# Fitting a helical minibinder to a Streptomyces O-methyltransferase

This site on a Streptomyces O-methyltransferase poses a problem of mixed chemistry. A binder must cover a tryptophan and a spread of alanines and leucines while accommodating the charged groups around them. Shielding greasy surface from water is generally favorable, but burying a charge without a partner is costly.

Target sequence: MSQDSLALVVFDSYAVGAGAAWLASGMTPGARLVTVEADSTVQGIARRHLAGDARIEFIHADADDWLTRAVGLFDLAHVDCRPGKYLRLPDLLSLLRPGALYVVDDMLPQDTWPYDHQSRVDRFLEQLPGIPNWRATPMRWSSGLVVAARI

Starting binder, 68 residues: GINLDKPSKRPQEIIKEVIKAKKEKKDDGDDDDDDFFEDILEKKFKRFMLKGPLIAEIVVWKGRVRKQ

Folding the sequences together gives this model.
Amino acid sequence: MSQDSLALVVFDSYAVGAGAAWLASGMTPGARLVTVEADSTVQGIARRHLAGDARIEFIHADADDWLTRAVGLFDLAHVDCRPGKYLRLPDLLSLLRPGALYVVDDMLPQDTWPYDHQSRVDRFLEQLPGIPNWRATPMRWSSGLVVAARI
Amino acid sequence: GINLDKPSKRPQEIIKEVIKAKKEKKDDGDDDDDDFFEDILEKKFKRFMLKGPLIAEIVVWKGRVRKQ
Repeated sequence: MSQDSLALVVFDSYAVGAGAAWLASGMTPGARLVTVEADSTVQGIARRHLAGDARIEFIHADADDWLTRAVGLFDLAHVDCRPGKYLRLPDLLSLLRPGALYVVDDMLPQDTWPYDHQSRVDRFLEQLPGIPNWRATPMRWSSGLVVAARI
Repeated sequence: GINLDKPSKRPQEIIKEVIKAKKEKKDDGDDDDDDFFEDILEKKFKRFMLKGPLIAEIVVWKGRVRKQ
């Protein structure tokens, strides 16, 4: 089981379908991907494009709420929204197995950021080194990416 | 694994449809701010598309390491 079946979860704002497609393109046939999306229009688009991939589960839920109730052991989480990044981080990390990857997007300054977004990113990056059993590497590439591993 | 030399067009198609759907929904209720929000959304998605192949490669790598 552990050799053949990664369990992945994705929380992306408007891009959950694209995120799921990219993640799925790297998955083996036995892997499973959970997507969480509150916007029915966004999720509907994702479902139409990805319905043929039985590895993908579509959960219609607010990620902030879902994280308070979620159970499971995932090998990778991709996060590009406020829940699981700037809030509910302990809940998100508790879903990740030893050796799992936490992949966080949109971490370098962009001209499209709201005025106060930089301070949220700064606080997030400042807290990462203090999280026990995790090692994080910021990548200064494109719009910024952080990859963290649970040790 | 997957062939990363030719990125899938599936994510681009999904993103284009999301942008279109958000434009249509916004036009129903908005006036002068439509162009500014649309530009922000399109720029955000273009940047997301640049990182997609790396995200896919991370998944491939994780699967290979786990098998070892």

All structures here are computed rather than measured, as is every verdict on whether a mutation strengthens, weakens or maintains binding. Mutations always belong to the binder. Each variant is built on and compared with the current lead, initially the starting binder, and only improvements are carried forward.

## Polar edges and the face of the second helix

What happens when p.Glu17Asp, p.Lys51Val and p.Arg66Lys are combined?

Prediction: Affinity is expected to stay about the same. Asp17 keeps its links to target Arg48 and His49, and Lys66 preserves the salt bridge to target Asp75. Val51 gives up a bridge to target Asp105, but binder Arg47 takes over that partner, which may compensate.

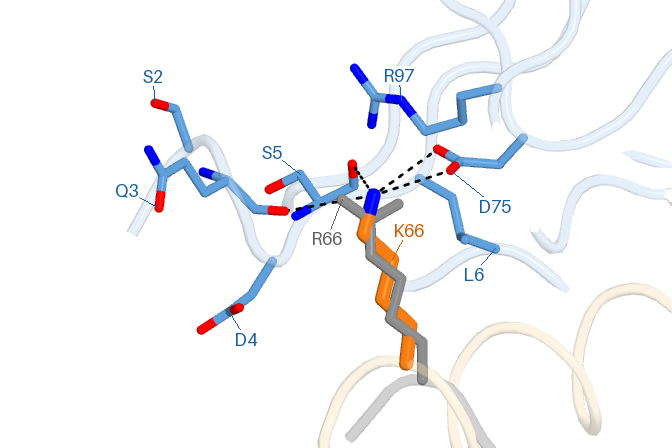
The p.Arg66Lys site, with the old side chain gray, the new one orange, and target residues including Ser5, Leu6 and Asp75 blue. Only one of the repeated predictions is pictured each time, with dashes for its possible hydrogen bonds; the description keeps to bonds found in a majority of the models.

How does the binder fare with p.Val18Leu, p.Phe48Tyr and p.Ile58Met?

Prediction: This variant is expected to reduce affinity. Leu18 reaches target Ala15 and Val42, Tyr48 hydrogen-bonds to target Asp12, and Met58 meets target Val147. However, binder Phe45 leaves target Tyr14 and Ala15. The longer side chains may disturb the fit, though none can be blamed individually.

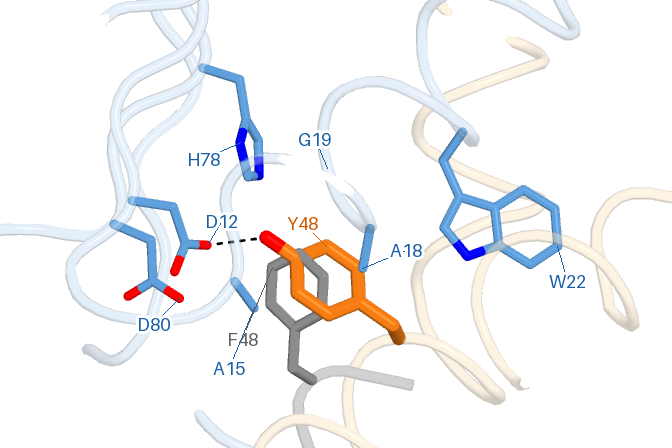
The p.Phe48Tyr site with target Asp12, Ala18, Trp22 and His78.

What follows from p.Glu17Asp, p.Lys62Tyr and p.Arg66Gln?

Prediction: Reduced affinity is expected. Asp17 keeps its partners, and Tyr62 retains the hydrogen bond to the backbone of target Gly99. Neutral Gln66 loses the salt bridge to target Asp75, but this combination cannot show whether that loss matters.

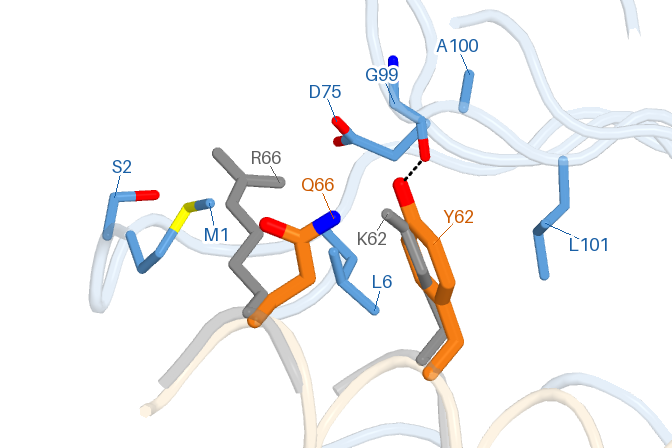
Mutations p.Lys62Tyr and p.Arg66Gln near target Leu6, Asp75, Gly99 and Leu101.

Does p.Glu13Ala make a difference?

Prediction: Modelled affinity holds steady. Both side chains only graze target His49, so trimming the glutamate appears to remove little from the interface.

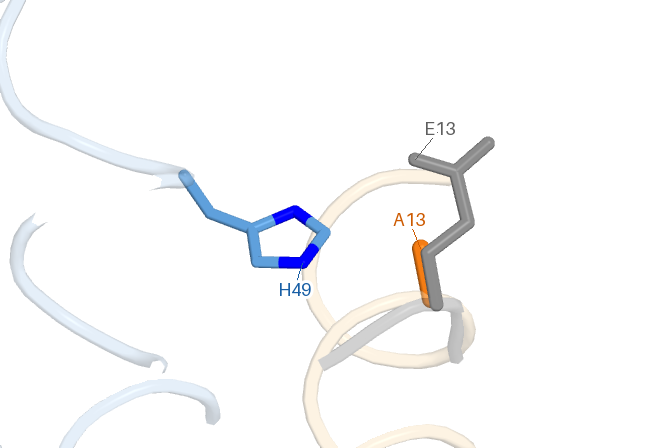
The p.Glu13Ala site beside target His49.

What does p.Ile58Leu do?

Prediction: It is expected to preserve affinity. Isoleucine sits loosely against a hydrophobic patch of the target, whereas leucine settles against Leu101 within it. Either branching pattern seems acceptable.

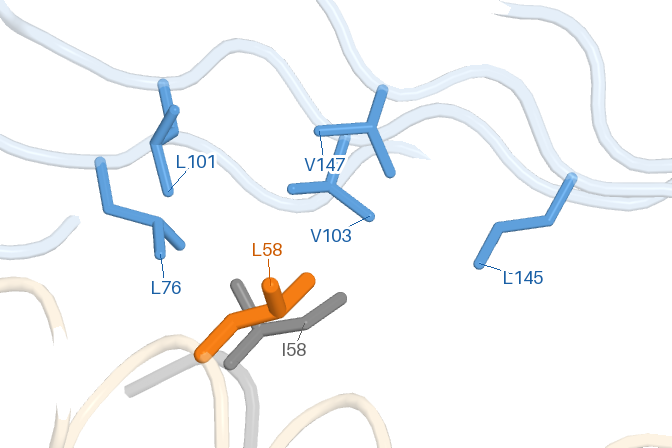
The p.Ile58Leu site among target Leu76, Leu101, Leu145 and Val147.

How do p.Glu13Gln, p.Pro53Ser and p.Leu54Ala act together?

Prediction: They are expected to reduce affinity. In the current lead, Pro53 rests against target Trp22, and Leu54 against target Trp141 and Leu145. Losing that nonpolar cover is a plausible cause, but the variant cannot be placed reliably on the target, so its contacts are unknown.

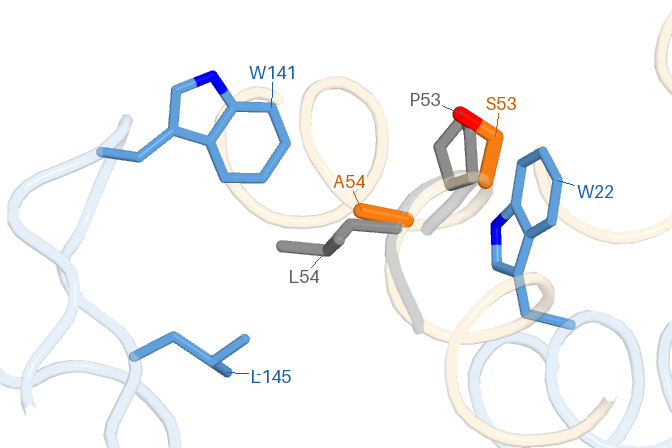
Mutations p.Pro53Ser and p.Leu54Ala with target Trp22, Trp141 and Leu145.

What comes of p.Glu13His, p.Leu50Met and p.Arg66Ser?

Prediction: Little change in affinity is expected. Positions 13 and 50 still only brush the target. Ser66 trades target Leu6 and Asp75 for Gln3, suggesting that the Asp75 salt bridge is dispensable here.

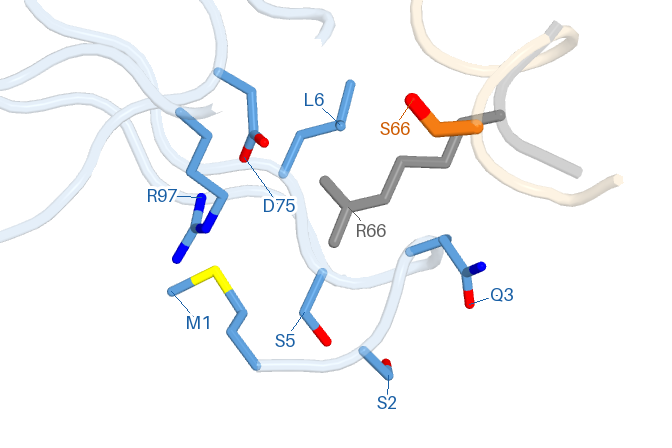
The p.Arg66Ser site with target Gln3, Leu6 and Asp75.

Where do p.Pro7Thr, p.Arg47Lys and p.Arg66Lys take the design?

Prediction: The trio is expected to enhance affinity, and this variant becomes the current lead. Pro7 had no stable partner, whereas Thr7 lies against target Ser25. Lys47 keeps the hydrogen bond to target Gln110, and Lys66 adds one to the backbone of target Ser5. The new contacts may help, but the credit cannot be divided.

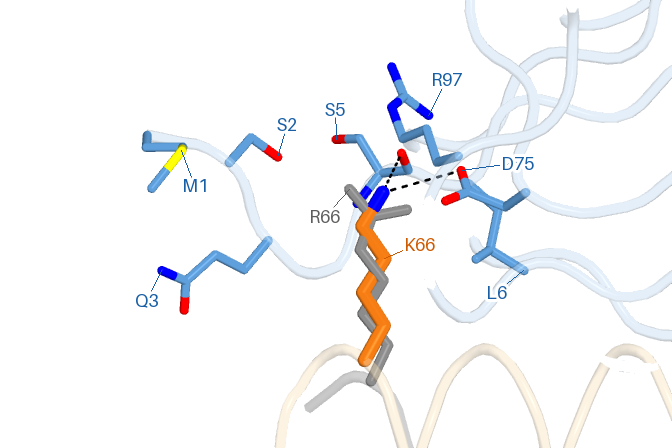
The p.Arg66Lys site with target Ser5, Leu6, Asp75 and Arg97.

## Along the first helix

What is the effect of p.Lys22Asp?

Prediction: Affinity is expected to fall. Lys22 leans on target Tyr14 and pairs with target Asp39, while Asp22 holds neither. Its short side chain probably lacks the reach, and its charge may be repelled by Asp39.

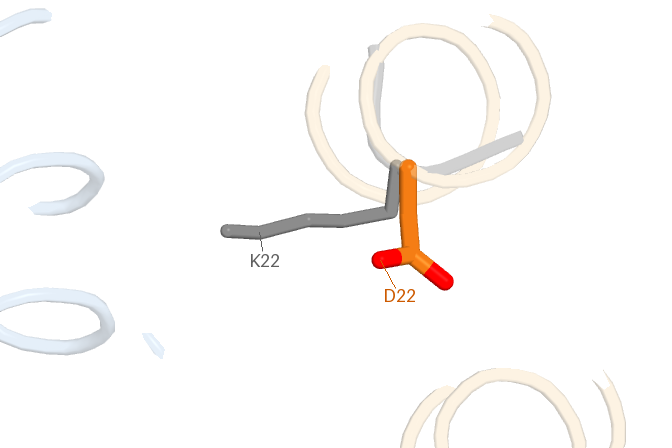
The p.Lys22Asp site, with the old binder overlaid on the new pose.

How does p.Lys25Arg compare?

Prediction: Enhanced affinity is expected, and Arg25 joins the current lead. Lysine only skimmed target Thr41. Arginine hydrogen-bonds to it and takes over the salt bridge to target Asp39 from binder Lys22. Its broad guanidinium group seems suited to engaging both neighbors.

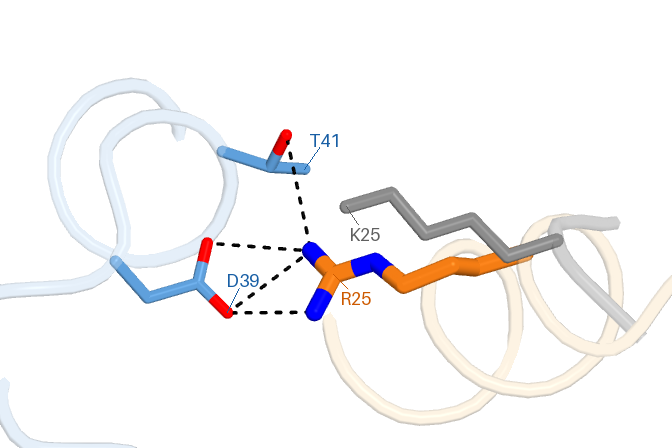
The p.Lys25Arg site with target Asp39 and Thr41.

What does p.Glu17Asp do on its own?

Prediction: It is expected to reduce affinity sharply. The shorter acid keeps the salt bridge to target Arg48 but loses the hydrogen bond to target His49. That bond survived in the earlier Asp17 combinations, so the cost of shorter reach may depend on the surrounding sequence.

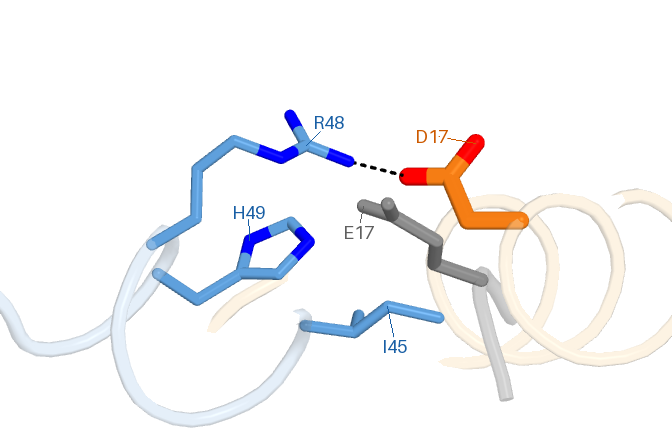
The p.Glu17Asp site with target Ile45, Arg48 and His49.

How does the interface respond to p.Glu13Asp?

Prediction: A large drop in affinity is expected. The residue loses only a faint touch with target His49, which does not explain so much. Contacts shift elsewhere along the first helix, and aspartate's low helix propensity might be responsible, given that alanine was tolerated here.

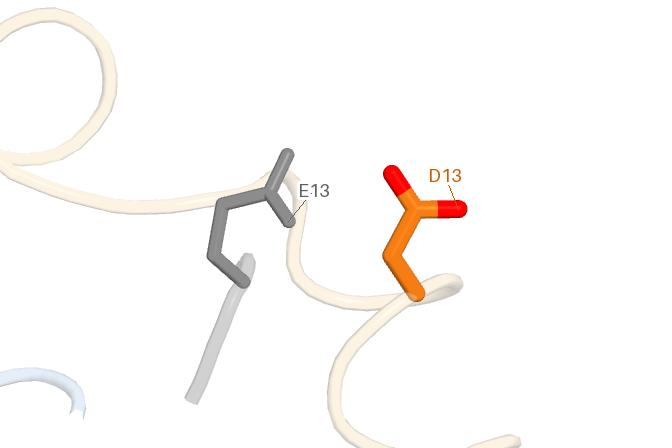
The p.Glu13Asp site, with the old binder superimposed on the new pose.

What happens with p.Arg25Asn?

Prediction: This mutation is expected to reduce affinity. Short, neutral Asn25 loses the bridge to target Asp39 and scarcely reaches target Thr41. Binder Lys22 pairs with Asp39 again, apparently without making up the difference.

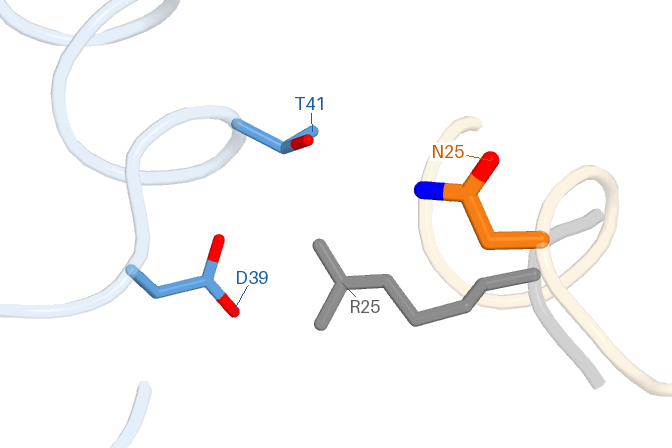
The p.Arg25Asn site with target Asp39 and Thr41.

What follows from p.Pro11Ala?

Prediction: Affinity is expected to rise, so Ala11 is carried forward. Proline touched target Ala21 and Trp22, while alanine sits against Ala18 and Trp22. Binder Ile2, Leu4 and Ile15 also gain contacts nearby. Restoring a backbone NH may let the helix settle more comfortably onto this surface.

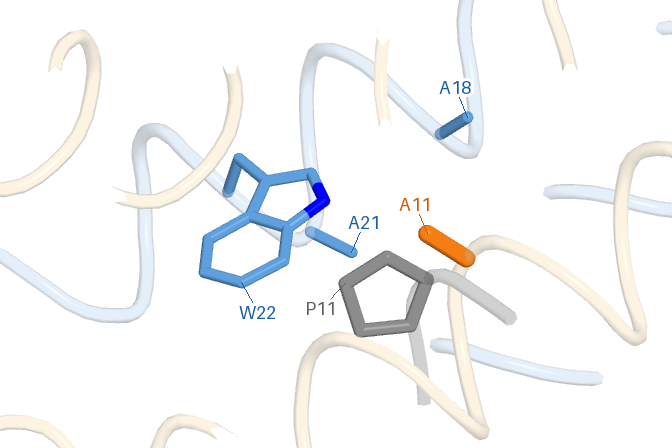
The p.Pro11Ala site with target Ala18, Ala21 and Trp22.

## The second helix and the patch around target Tyr14

What results from p.Asp34Phe, p.Lys62Tyr and p.Gly63Leu?

Prediction: Together they are expected to reduce affinity greatly. Phe34, like the aspartate, finds no lasting partner, and Tyr62 loses the backbone hydrogen bond to target Gly99. Leu63 presses against target Leu6, while binder Lys66 loses its hold on target Ser5 and Leu6. Crowding at this end is a possible cause, though no mutation is isolated.

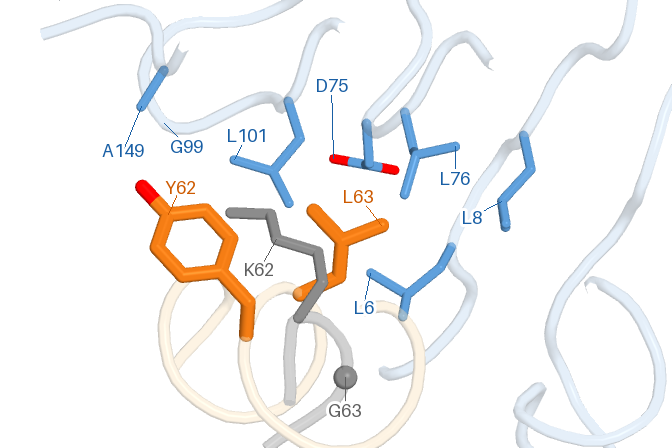
Mutations p.Lys62Tyr and p.Gly63Leu near target Leu6, Gly99 and Leu101.

How do p.Ile19Leu, p.Phe48Ser and p.Leu50Glu fare?

Prediction: They are expected to enhance affinity, and all three enter the current lead. Leu19 just reaches target Tyr14. Ser48 replaces the phenyl ring's contacts with target Ala18, Gly19 and Trp22 by a hydrogen bond to Trp22. Glu50 hydrogen-bonds to target Ser142, which leucine only brushed. Better polar pairing may explain the gain, which belongs to the set.

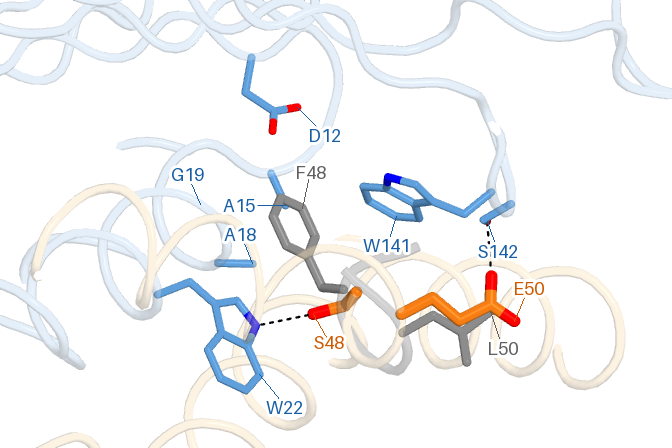
Mutations p.Phe48Ser and p.Leu50Glu with target Ala18, Trp22, Trp141 and Ser142.

What does p.Lys22Glu do?

Prediction: Computed affinity is essentially unchanged. Lysine's contact with target Tyr14 becomes a hydrogen bond from glutamate. Unlike in the Asp22 variant, there is no salt bridge to lose here, with binder Arg25 now engaging target Asp39. That, or glutamate's extra length, may explain the tolerance.

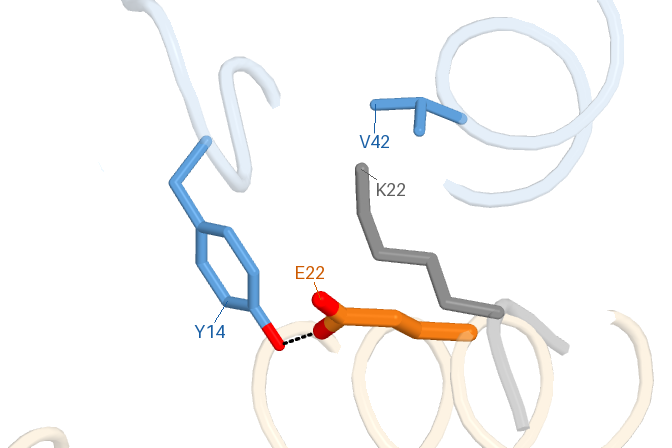
The p.Lys22Glu site with target Tyr14 and Val42.

## The whole interface

The best design carries p.Pro7Thr, p.Pro11Ala, p.Ile19Leu, p.Lys25Arg, p.Arg47Lys, p.Phe48Ser, p.Leu50Glu and p.Arg66Lys. Its interface is modelled with confidence, and its expected affinity is far above that of the starting binder.

Final sequence: GINLDKTSKRAQEIIKEVLKAKKERKDDGDDDDDDFFEDILEKKFKKSMEKGPLIAEIVVWKGRVKKQ

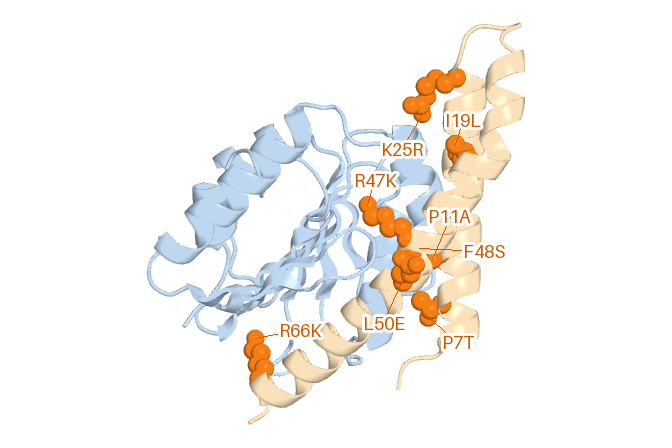
The final complex, with the target pale blue, the binder pale orange, and side chains that differ from the start as orange spheres.

The predictions favor a binder that surrounds target Trp22 with compact or nonpolar side chains, including Thr7, Ala11, Met49, Pro53 and Ala56. Binder Leu54, Ile55 and Val59 extend the hydrophobic cover over target Trp141, Leu23 and Leu8. Ser48 and Glu50 supply hydrogen bonds, and are favored as a set with Leu19.

At the edges, the predictions favor charged side chains with reach: Glu17 for target Arg48 and His49, and Arg25 for target Asp39 and Thr41. Binder lysines 47, 51 and 66 pair with target aspartates, although the bridges from positions 51 and 66 appear replaceable.

The predictions weigh against aspartate at binder positions 13 and 17, or at 22 while that residue holds target Asp39, and against asparagine at 25. Less certainly, because the mutations came in groups, they also disfavor stripping nonpolar surface from positions 53 and 54 or adding bulk at 62 and 63.